A nanobody interface on a bacterial glutaredoxin

The surface that this nanobody covers on its target, a bacterial glutaredoxin, is the side of a helix together with the strands beside it. Nonpolar side chains and threonines fill the middle of the patch, and acidic residues lie around them. Structures and outcomes alike are computed here, not measured.

Target sequence: MSDTLELYYMPTCPFCRRVLNYMEVHNIDIPRHDITSEPTARTTLEEQGGKMQVPCLFINGKPLFESDDIITFLETAFHVNDEGDQSIQDVVQTEAGD

Starting binder sequence: ELQLVESGGGLVQAGGSLTVSCAASGFTDGVRFAGWSRQAPGKERELVAGIFASGFEYYADTVKGRFTISRDNAKNTLYLQMNSLKPEDTAMYYCARRVLVDEIRGIDRWYWGQGTQVTVSG

Structure prediction before any mutation:
Amino acid sequence: MSDTLELYYMPTCPFCRRVLNYMEVHNIDIPRHDITSEPTARTTLEEQGGKMQVPCLFINGKPLFESDDIITFLETAFHVNDEGDQSIQDVVQTEAGD
Amino acid sequence: ELQLVESGGGLVQAGGSLTVSCAASGFTDGVRFAGWSRQAPGKERELVAGIFASGFEYYADTVKGRFTISRDNAKNTLYLQMNSLKPEDTAMYYCARRVLVDEIRGIDRWYWGQGTQVTVSG
């Protein structure tokens, strides 16, 4: 994969935890930035993302918001769905998203 | 059941253009993502372009500026316009959709077409 990916998140956000759990279960290793502990991360999210909303995945510098869309991108980009959707049970068991 | 059928592939000379299409039969509701992946012989499948429900459009760096994804909801058809084609673009092109199939349980499912071959000769 040639894309540059960077995840911006907060540890206490349920939607962020859903993305982080998905990455952990599927061994997806993407640089991630905690906006509550990393001062430059908050500034970068505001300036390049256009709003203070997490989770946010920057794909080649372009912000993708919403945990469902982020997980959808990760599934197809890392070929998770090629042999079936092994994350369906995890998705059902995660907290309800907005 | 949702079925996806690609068409429009063929042989084209380098620098040329081609449009591939993906007609969907079945449900049009709950589409979270619609996009194109490609696979060249001996290589892994690569996500090329996609449209998310939010309107976010993804393009792989290798095709940005040359490829344009679009859809016609009335025809339930997804298009990929490919310009300035290079031999490196030679691959089987697959369309895919991710669809919310169980709203209560929050279950999404992938649907894939069987592919259309695009061959770019130098």

Numbering runs sequentially along each chain and follows no antibody scheme. At the start, the binder's CDR2 lies across the strands and the helix, while CDR1 and CDR3 meet the helix between target D68 and T76. Framework residues add contacts that reach the loop at target H79 and D82. Each mutant is made from, and compared with, the best design so far, called the template. All substitutions are in the binder.

1. The prediction is that Y58M greatly weakens binding. In the template, Y58 of CDR2 rests its ring against target I59 and F73 and forms a hydrogen bond with target D3. Methionine is hydrophobic but offers neither a flat ring nor a hydroxyl, and the mutant has no reliable placement on the target. Nonpolar character alone seems insufficient here.

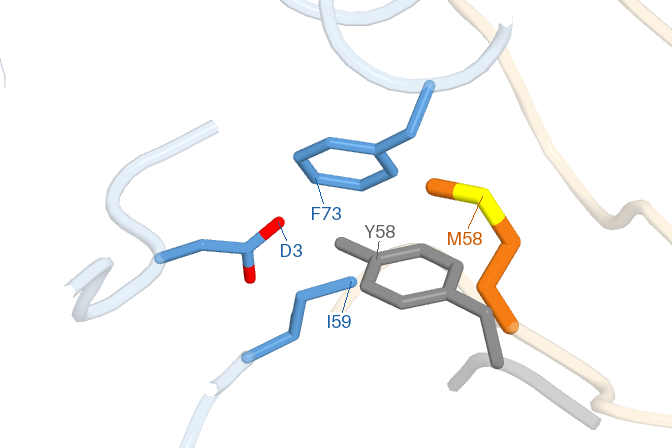
Y58M, with the old side chain in gray, the new one in orange, and target D3, I59 and F73 in blue. The close-ups each come from a single predicted structure, whose polar contacts are dashed; some don't hold up in repeat predictions, and the text doesn't count them.

2. Introducing I107V should make binding little different, according to the model. I107 of CDR3 has no lasting contact with the target in this template, and valine, one carbon shorter, has none either. Although the binder shifts, the trimmed side chain apparently has little to lose. The template keeps isoleucine.

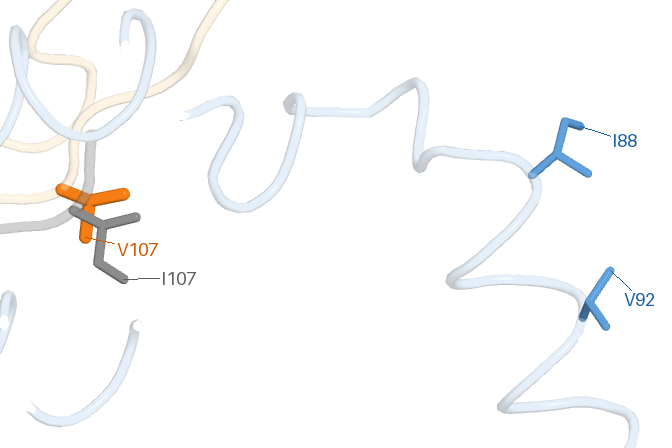
I107V, shown with target I88 and V92.

3. The F52R mutant loses much of its predicted affinity. F52 of CDR2 lies against target L64, D69, T72 and F73, where strand meets helix. Arginine could in principle pair with the aspartate, yet no convincing complex forms. The likely cost is the burial of a charged, strongly hydrated group on a partly nonpolar surface.

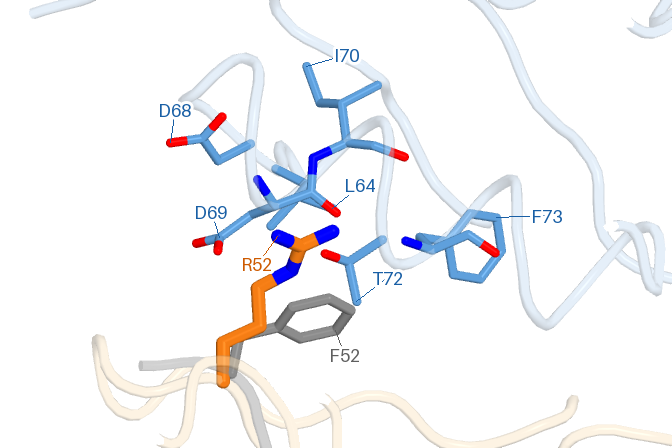
F52R laid onto the template's pose, with target L64, D68, D69, I70, T72 and F73.

4. As modelled, Y58K is a large loss for binding. Lysine offers a positive charge to target D3, the tyrosine's hydrogen-bond partner, but the mutant finds no well-defined position. Charge complementarity apparently cannot make up for removing the ring from target I59 and F73.

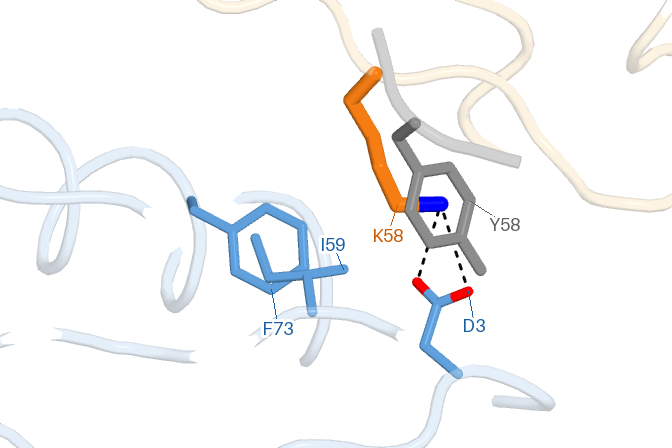
Y58K beside target D3, I59 and F73.

5. In mutant Y58G, predicted binding is sharply diminished. Glycine removes the whole side chain that meets target D3, I59 and F73 and may also loosen the backbone, and the binding mode becomes uncertain. Taken with methionine and lysine, this suggests that the site depends on tyrosine's combination of ring and polar tip.

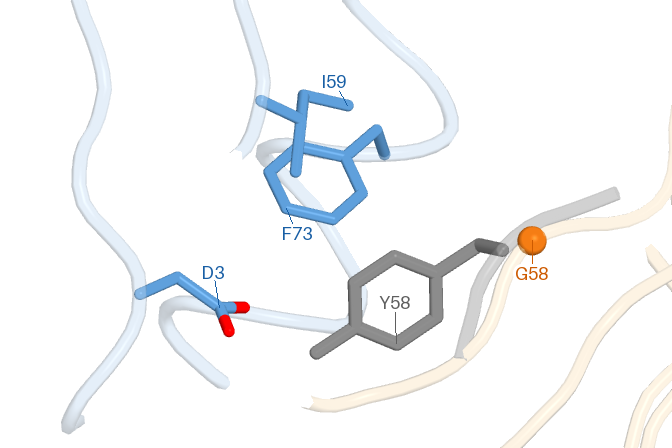
Y58G superimposed on the template's pose, with target D3, I59 and F73.

6. Adding R105F to the binder is expected to make little difference to binding. Neither the arginine nor the phenylalanine at this CDR3 position holds a steady contact with the target, which probably explains why so large a change in chemistry has so little effect. The starting design remains the template.

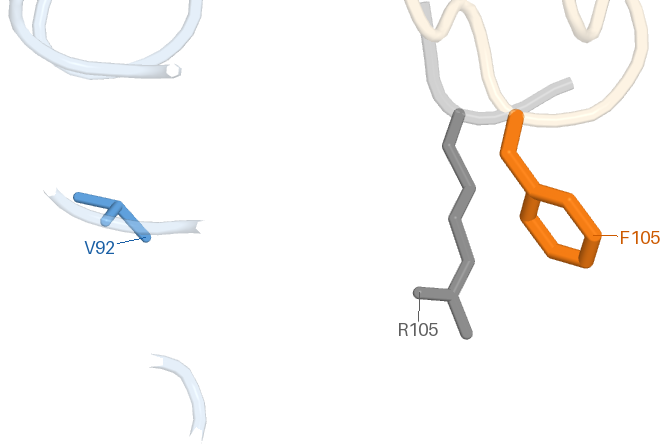
R105F, shown with target V92.

7. The expectation is that R32Y/F56L/W110S severely weakens binding. In the template, R32 of CDR1 forms a salt bridge with target D68, and F56 of CDR2 covers target I59, K62, P63 and L64. W110 of CDR3 lies against target T72, E75, T76 and N81, with a hydrogen bond to the glutamate. The mutant cannot be placed reliably, and with all three loops altered together, the loss cannot be assigned to one substitution.

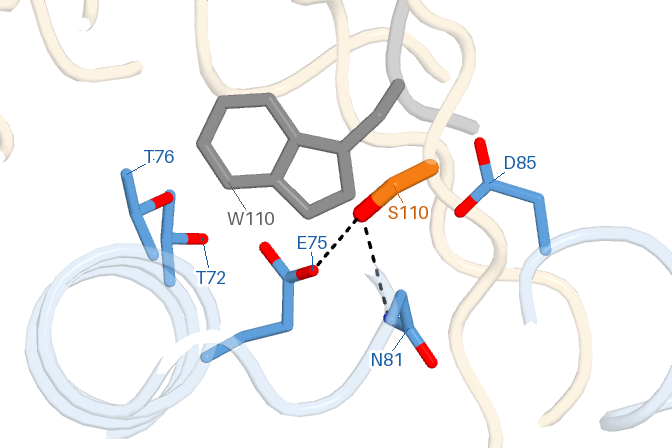
W110S among target T72, E75, T76, N81 and D85.

8. The R32K mutant gains predicted affinity. Lysine keeps the salt bridge to target D68 but gives up arginine's packing against that residue. The binder shifts, its S54 gaining a backbone hydrogen bond to target D69 while its F52 leaves target L64. The smaller charged group may let CDR2 settle more favorably against the helix. R32K is carried forward into the template.

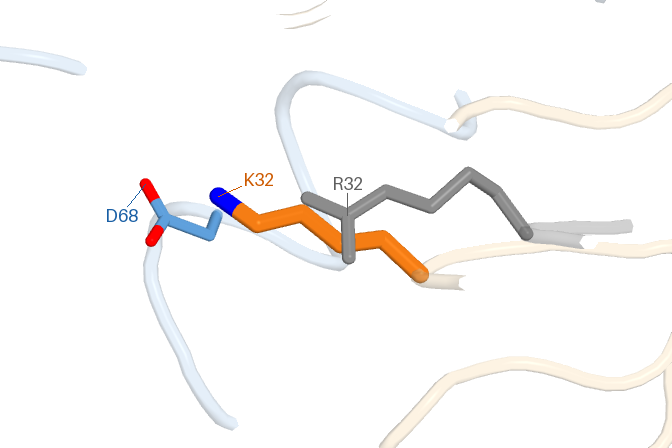
R32K beside target D68.

9. In the model, F33Y is a gain for binding. Either ring at this CDR1 position rests on target T72, and the added hydroxyl has no evident partner, so the local contacts do not explain the result. The benefit may be indirect: binder A53 gains a backbone hydrogen bond to target D69 and binder W112 meets target N81, although binder R98 also nears the like charge of target R18. The template now carries R32K/F33Y.

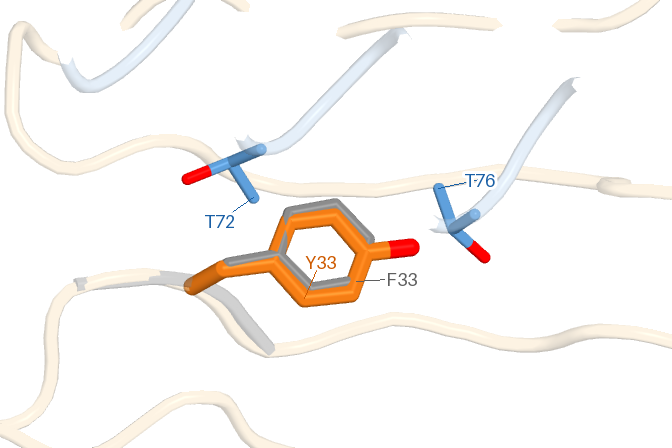
F33Y with target T72 and T76, the previous binder laid onto the new pose.

10. In mutant F52N, computed binding is greatly diminished. The template's phenylalanine packs against target D69, T72 and F73, whereas the small, polar asparagine leaves the binder without a dependable pose. Since both a charged and a neutral polar replacement fare badly, the position appears to need a hydrophobic side chain.

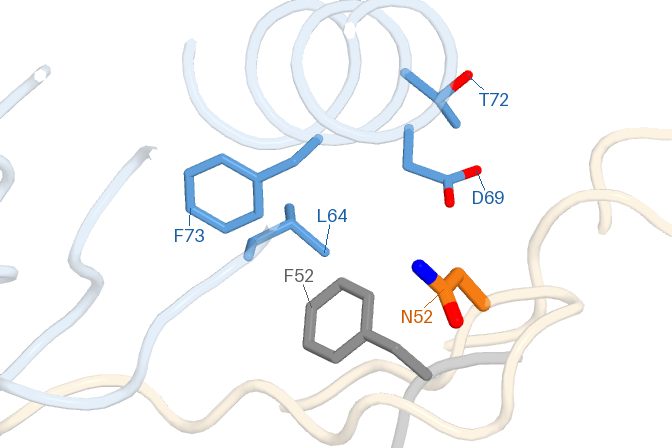
F52N among target L64, D69, T72 and F73.

11. The prediction is that R98L leaves binding about unchanged. R98 of CDR3 packs against and hydrogen-bonds to target T72 and forms a salt bridge with target E75, but it also lies near target R18. Leucine keeps only the packing. Elsewhere, binder K32, E44 and W112 lose their respective contacts with target D68, H79 and N81. Relief of charge repulsion may offset these losses, or the lost contacts may be worth little. The substitution is not retained.

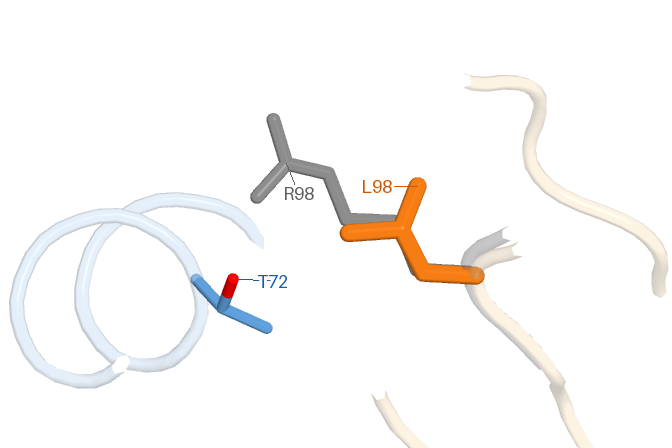
R98L with target T72, the template laid onto the mutant's pose.

12. Introducing Y33F/F52I/R98Y is predicted to make binding tighter. The restored F33 rests on target T76 in place of T72, and I52 covers target D69, T72 and F73 as phenylalanine does, so this patch evidently accepts an aliphatic group. Y98 trades arginine's contacts, including the repulsive one, for packing against target E75, T76 and Q86. As the binder shifts, its K32 switches salt-bridge partners from target D68 to E75, and its E44 and R45 leave target H79 to pack against target N81 and V80, respectively. No substitution can be credited alone. The template becomes R32K/F52I/R98Y relative to the start.

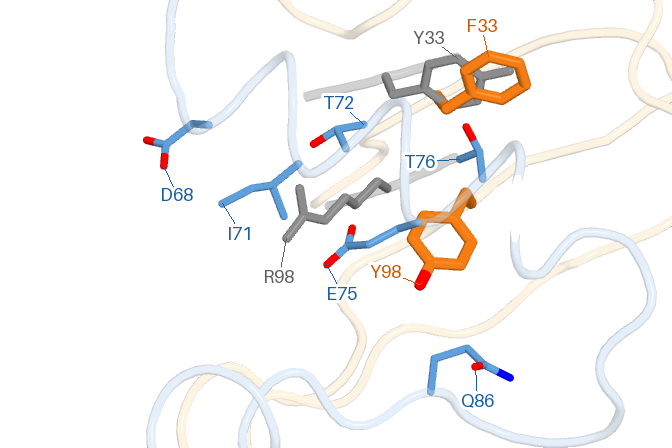
R98Y and Y33F with target D68, I71, T72, E75, T76 and Q86.

13. The E57F/Y58L/Y98F mutant loses a great deal of computed affinity. Binder E57 bonds to target K62 through its backbone, which phenylalanine could in principle also do, and F98 retains a ring like the one against target E75, T76 and Q86. L58, however, lacks the ring and hydroxyl that meet target I59, F73 and D3. No credible complex emerges. The earlier single mutants make Y58L the chief suspect, though it is not isolated here.

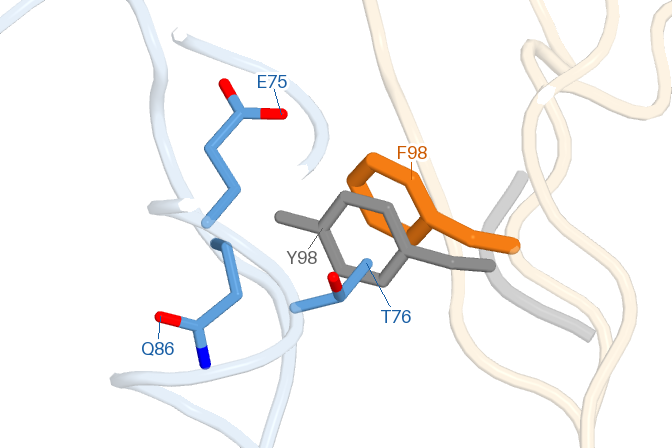
Y98F laid onto the template's pose, with target E75, T76 and Q86.

14. As computed, G106E is a loss for binding. In this template CDR3 runs alongside the target's C-terminal region, and G106 shares a backbone-to-backbone hydrogen bond with target I88. Glutamate holds no lasting contact, and binder I52, Y98 and I107 lose their respective packing against target F73, Q86 and D85. Glycine may permit a loop shape that glutamate resists, and added negative charge may be unwelcome beside this acidic segment. The template keeps glycine.

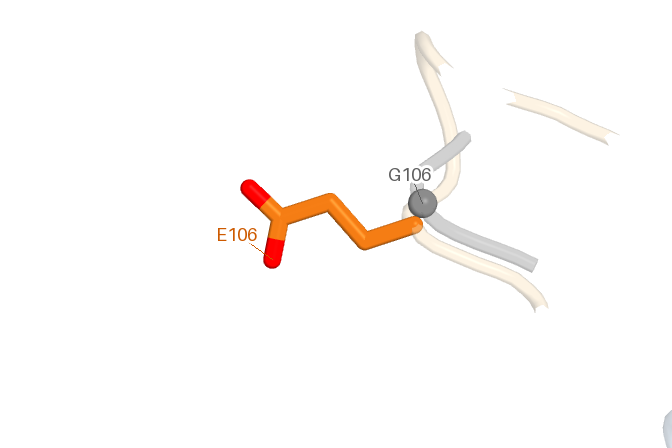
G106E, the template laid onto the mutant's pose, with no target residue near enough to be drawn.

15. In mutant K32L/I52F/D108P, modelled binding is severely diminished. L32 cannot form lysine's salt bridge with target E75, and P108 of CDR3 loses aspartate's backbone pairing with target Q86. Neither finds a steady partner, while F52 touches the same residues as isoleucine. The binder moves, regaining early contacts with target P63, T72 and H79, while its E44 and R45 lose their hold on target V80 and N81. The lost polar links are a plausible cause, but this mutant does not separate the substitutions.

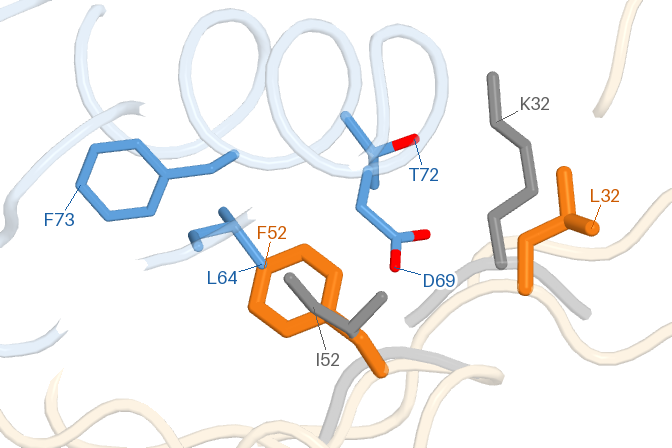
I52F and K32L with target L64, D69, T72 and F73, the template laid onto the mutant's pose.

16. The expectation is that F56L greatly weakens binding. F56 spreads across target I59, K62 and L64 on the strands, and with leucine in its place the complex is no longer well defined. Both side chains are hydrophobic, so the reach and flat face of the ring probably matter. This substitution may also account for part of the loss in mutant 7, although that template is different.

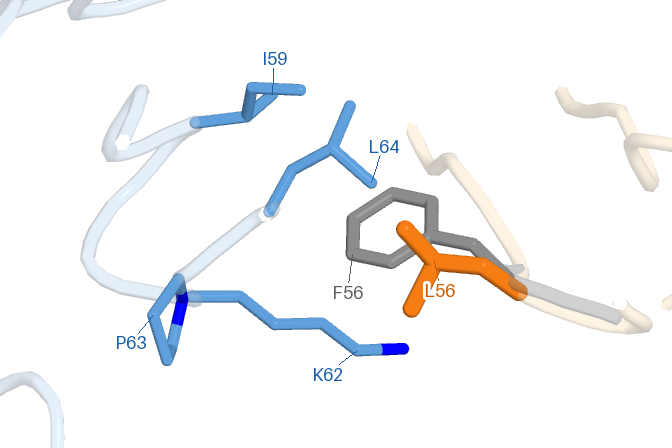
F56L superimposed on the template's pose, with target I59, K62, P63 and L64.

17. Adding I107Y to the binder is predicted to make binding much weaker. I107, free of steady contacts in the starting design, lies against target D85 and S87 in this template. Tyrosine keeps neither contact, and the binder shifts. Its Y98 reaches target N81 and its I52 reaches target L64, but its E44 and R45 lose contacts with target V80 and N81. The bulky ring probably fits poorly where the loop meets the target. The tolerance of valine in mutant 2 concerns a smaller change in a different pose.

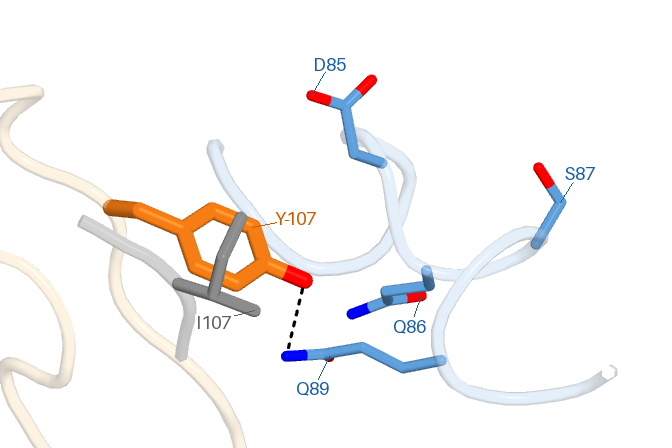
I107Y with target D85, Q86, S87 and Q89.

18. The D108P mutant loses predicted affinity. Proline removes an unfavorable approach between binder D108 and target E75, but it restricts the backbone and has no amide hydrogen, which may explain why the backbone bond to target Q86 disappears. It only grazes target E75 and N81. In the shifted complex, binder Y98 hydrogen-bonds to both and binder I107 meets target N81, while binder E44 and R45 again lose contacts with target V80 and N81. The loss is smaller than in mutant 15, suggesting that K32L, I52F or both add to the damage there.

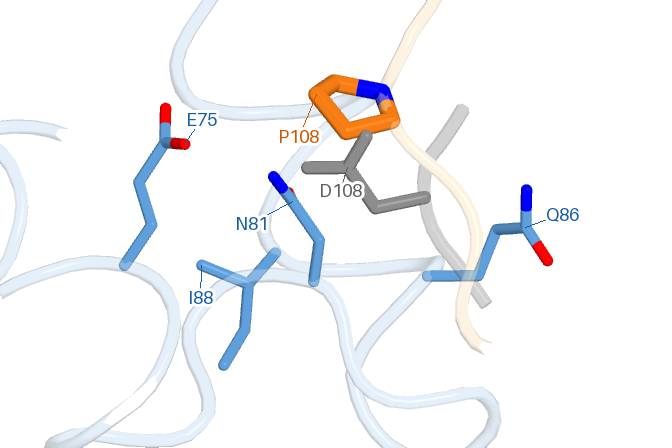
D108P with target E75, N81, Q86 and I88.

19. In the model, K32V/Y58R/Y98H is a large loss for binding. Valine cannot keep the salt bridge to target E75, arginine replaces the ring on target I59 and F73 with a charged chain, and histidine offers less surface to target E75, T76 and Q86. The mutant has no trustworthy pose. The result agrees with every other replacement of binder Y58, though any of the substitutions may contribute. The template is unchanged.

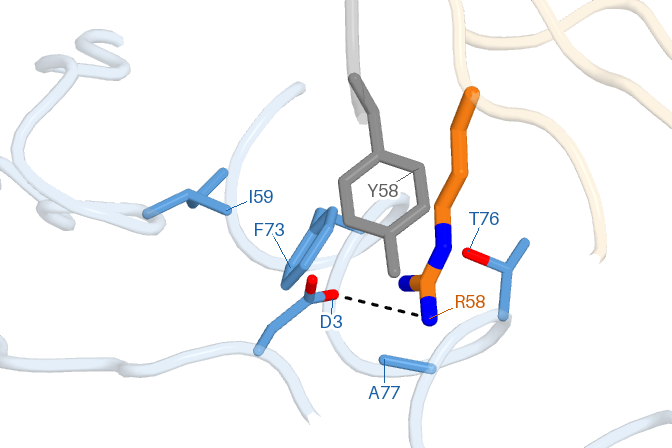
Y58R with target D3, I59, F73, T76 and A77.

The best design overall is mutant 12, which differs from the start by R32K/F52I/R98Y. It is predicted to bind far better than the starting design, and its interface is modelled with confidence.

Final binder sequence: ELQLVESGGGLVQAGGSLTVSCAASGFTDGVKFAGWSRQAPGKERELVAGIIASGFEYYADTVKGRFTISRDNAKNTLYLQMNSLKPEDTAMYYCARYVLVDEIRGIDRWYWGQGTQVTVSG

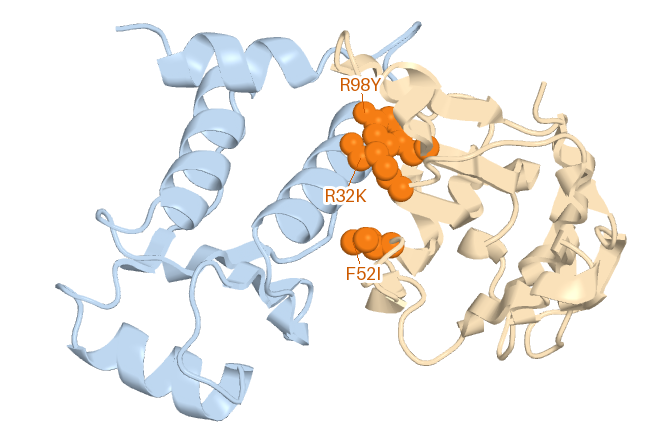
The whole final complex, with the target in pale blue, the binder in pale orange, and the side chains that differ from the start as orange spheres.

The predictions favor a binder anchored by CDR2 on the nonpolar patch around target I59, L64 and F73. Binder position 58 calls for tyrosine, with its ring on the patch and a hydrogen bond to target D3. Position 56 favors phenylalanine over leucine. Position 52 needs a hydrophobic side chain against the helix, with isoleucine in the best combination.

Along the helix, the favored binder has K32 paired with a target carboxylate and aromatic residues at 33, 98 and 110 around target T76. Positions 33 and 98 allow some variety, and W110 is never varied alone. Beyond the helix, the predictions favor framework contacts with target V80 and N81, and a CDR3 that follows target D85 to Q89 through backbone bonds at binder G106 and D108 and compact packing at binder I107.

The changes to avoid in the binder are any replacement of Y58, loss of the ring at 56, and a polar or charged group at 52. Once CDR3 lies along the target's C-terminal region, the predictions also disfavor glutamate at 106, a bulky ring at 107 and proline at 108. Although the surface is acidic, positive charge is no substitute for packing at 52 or 58.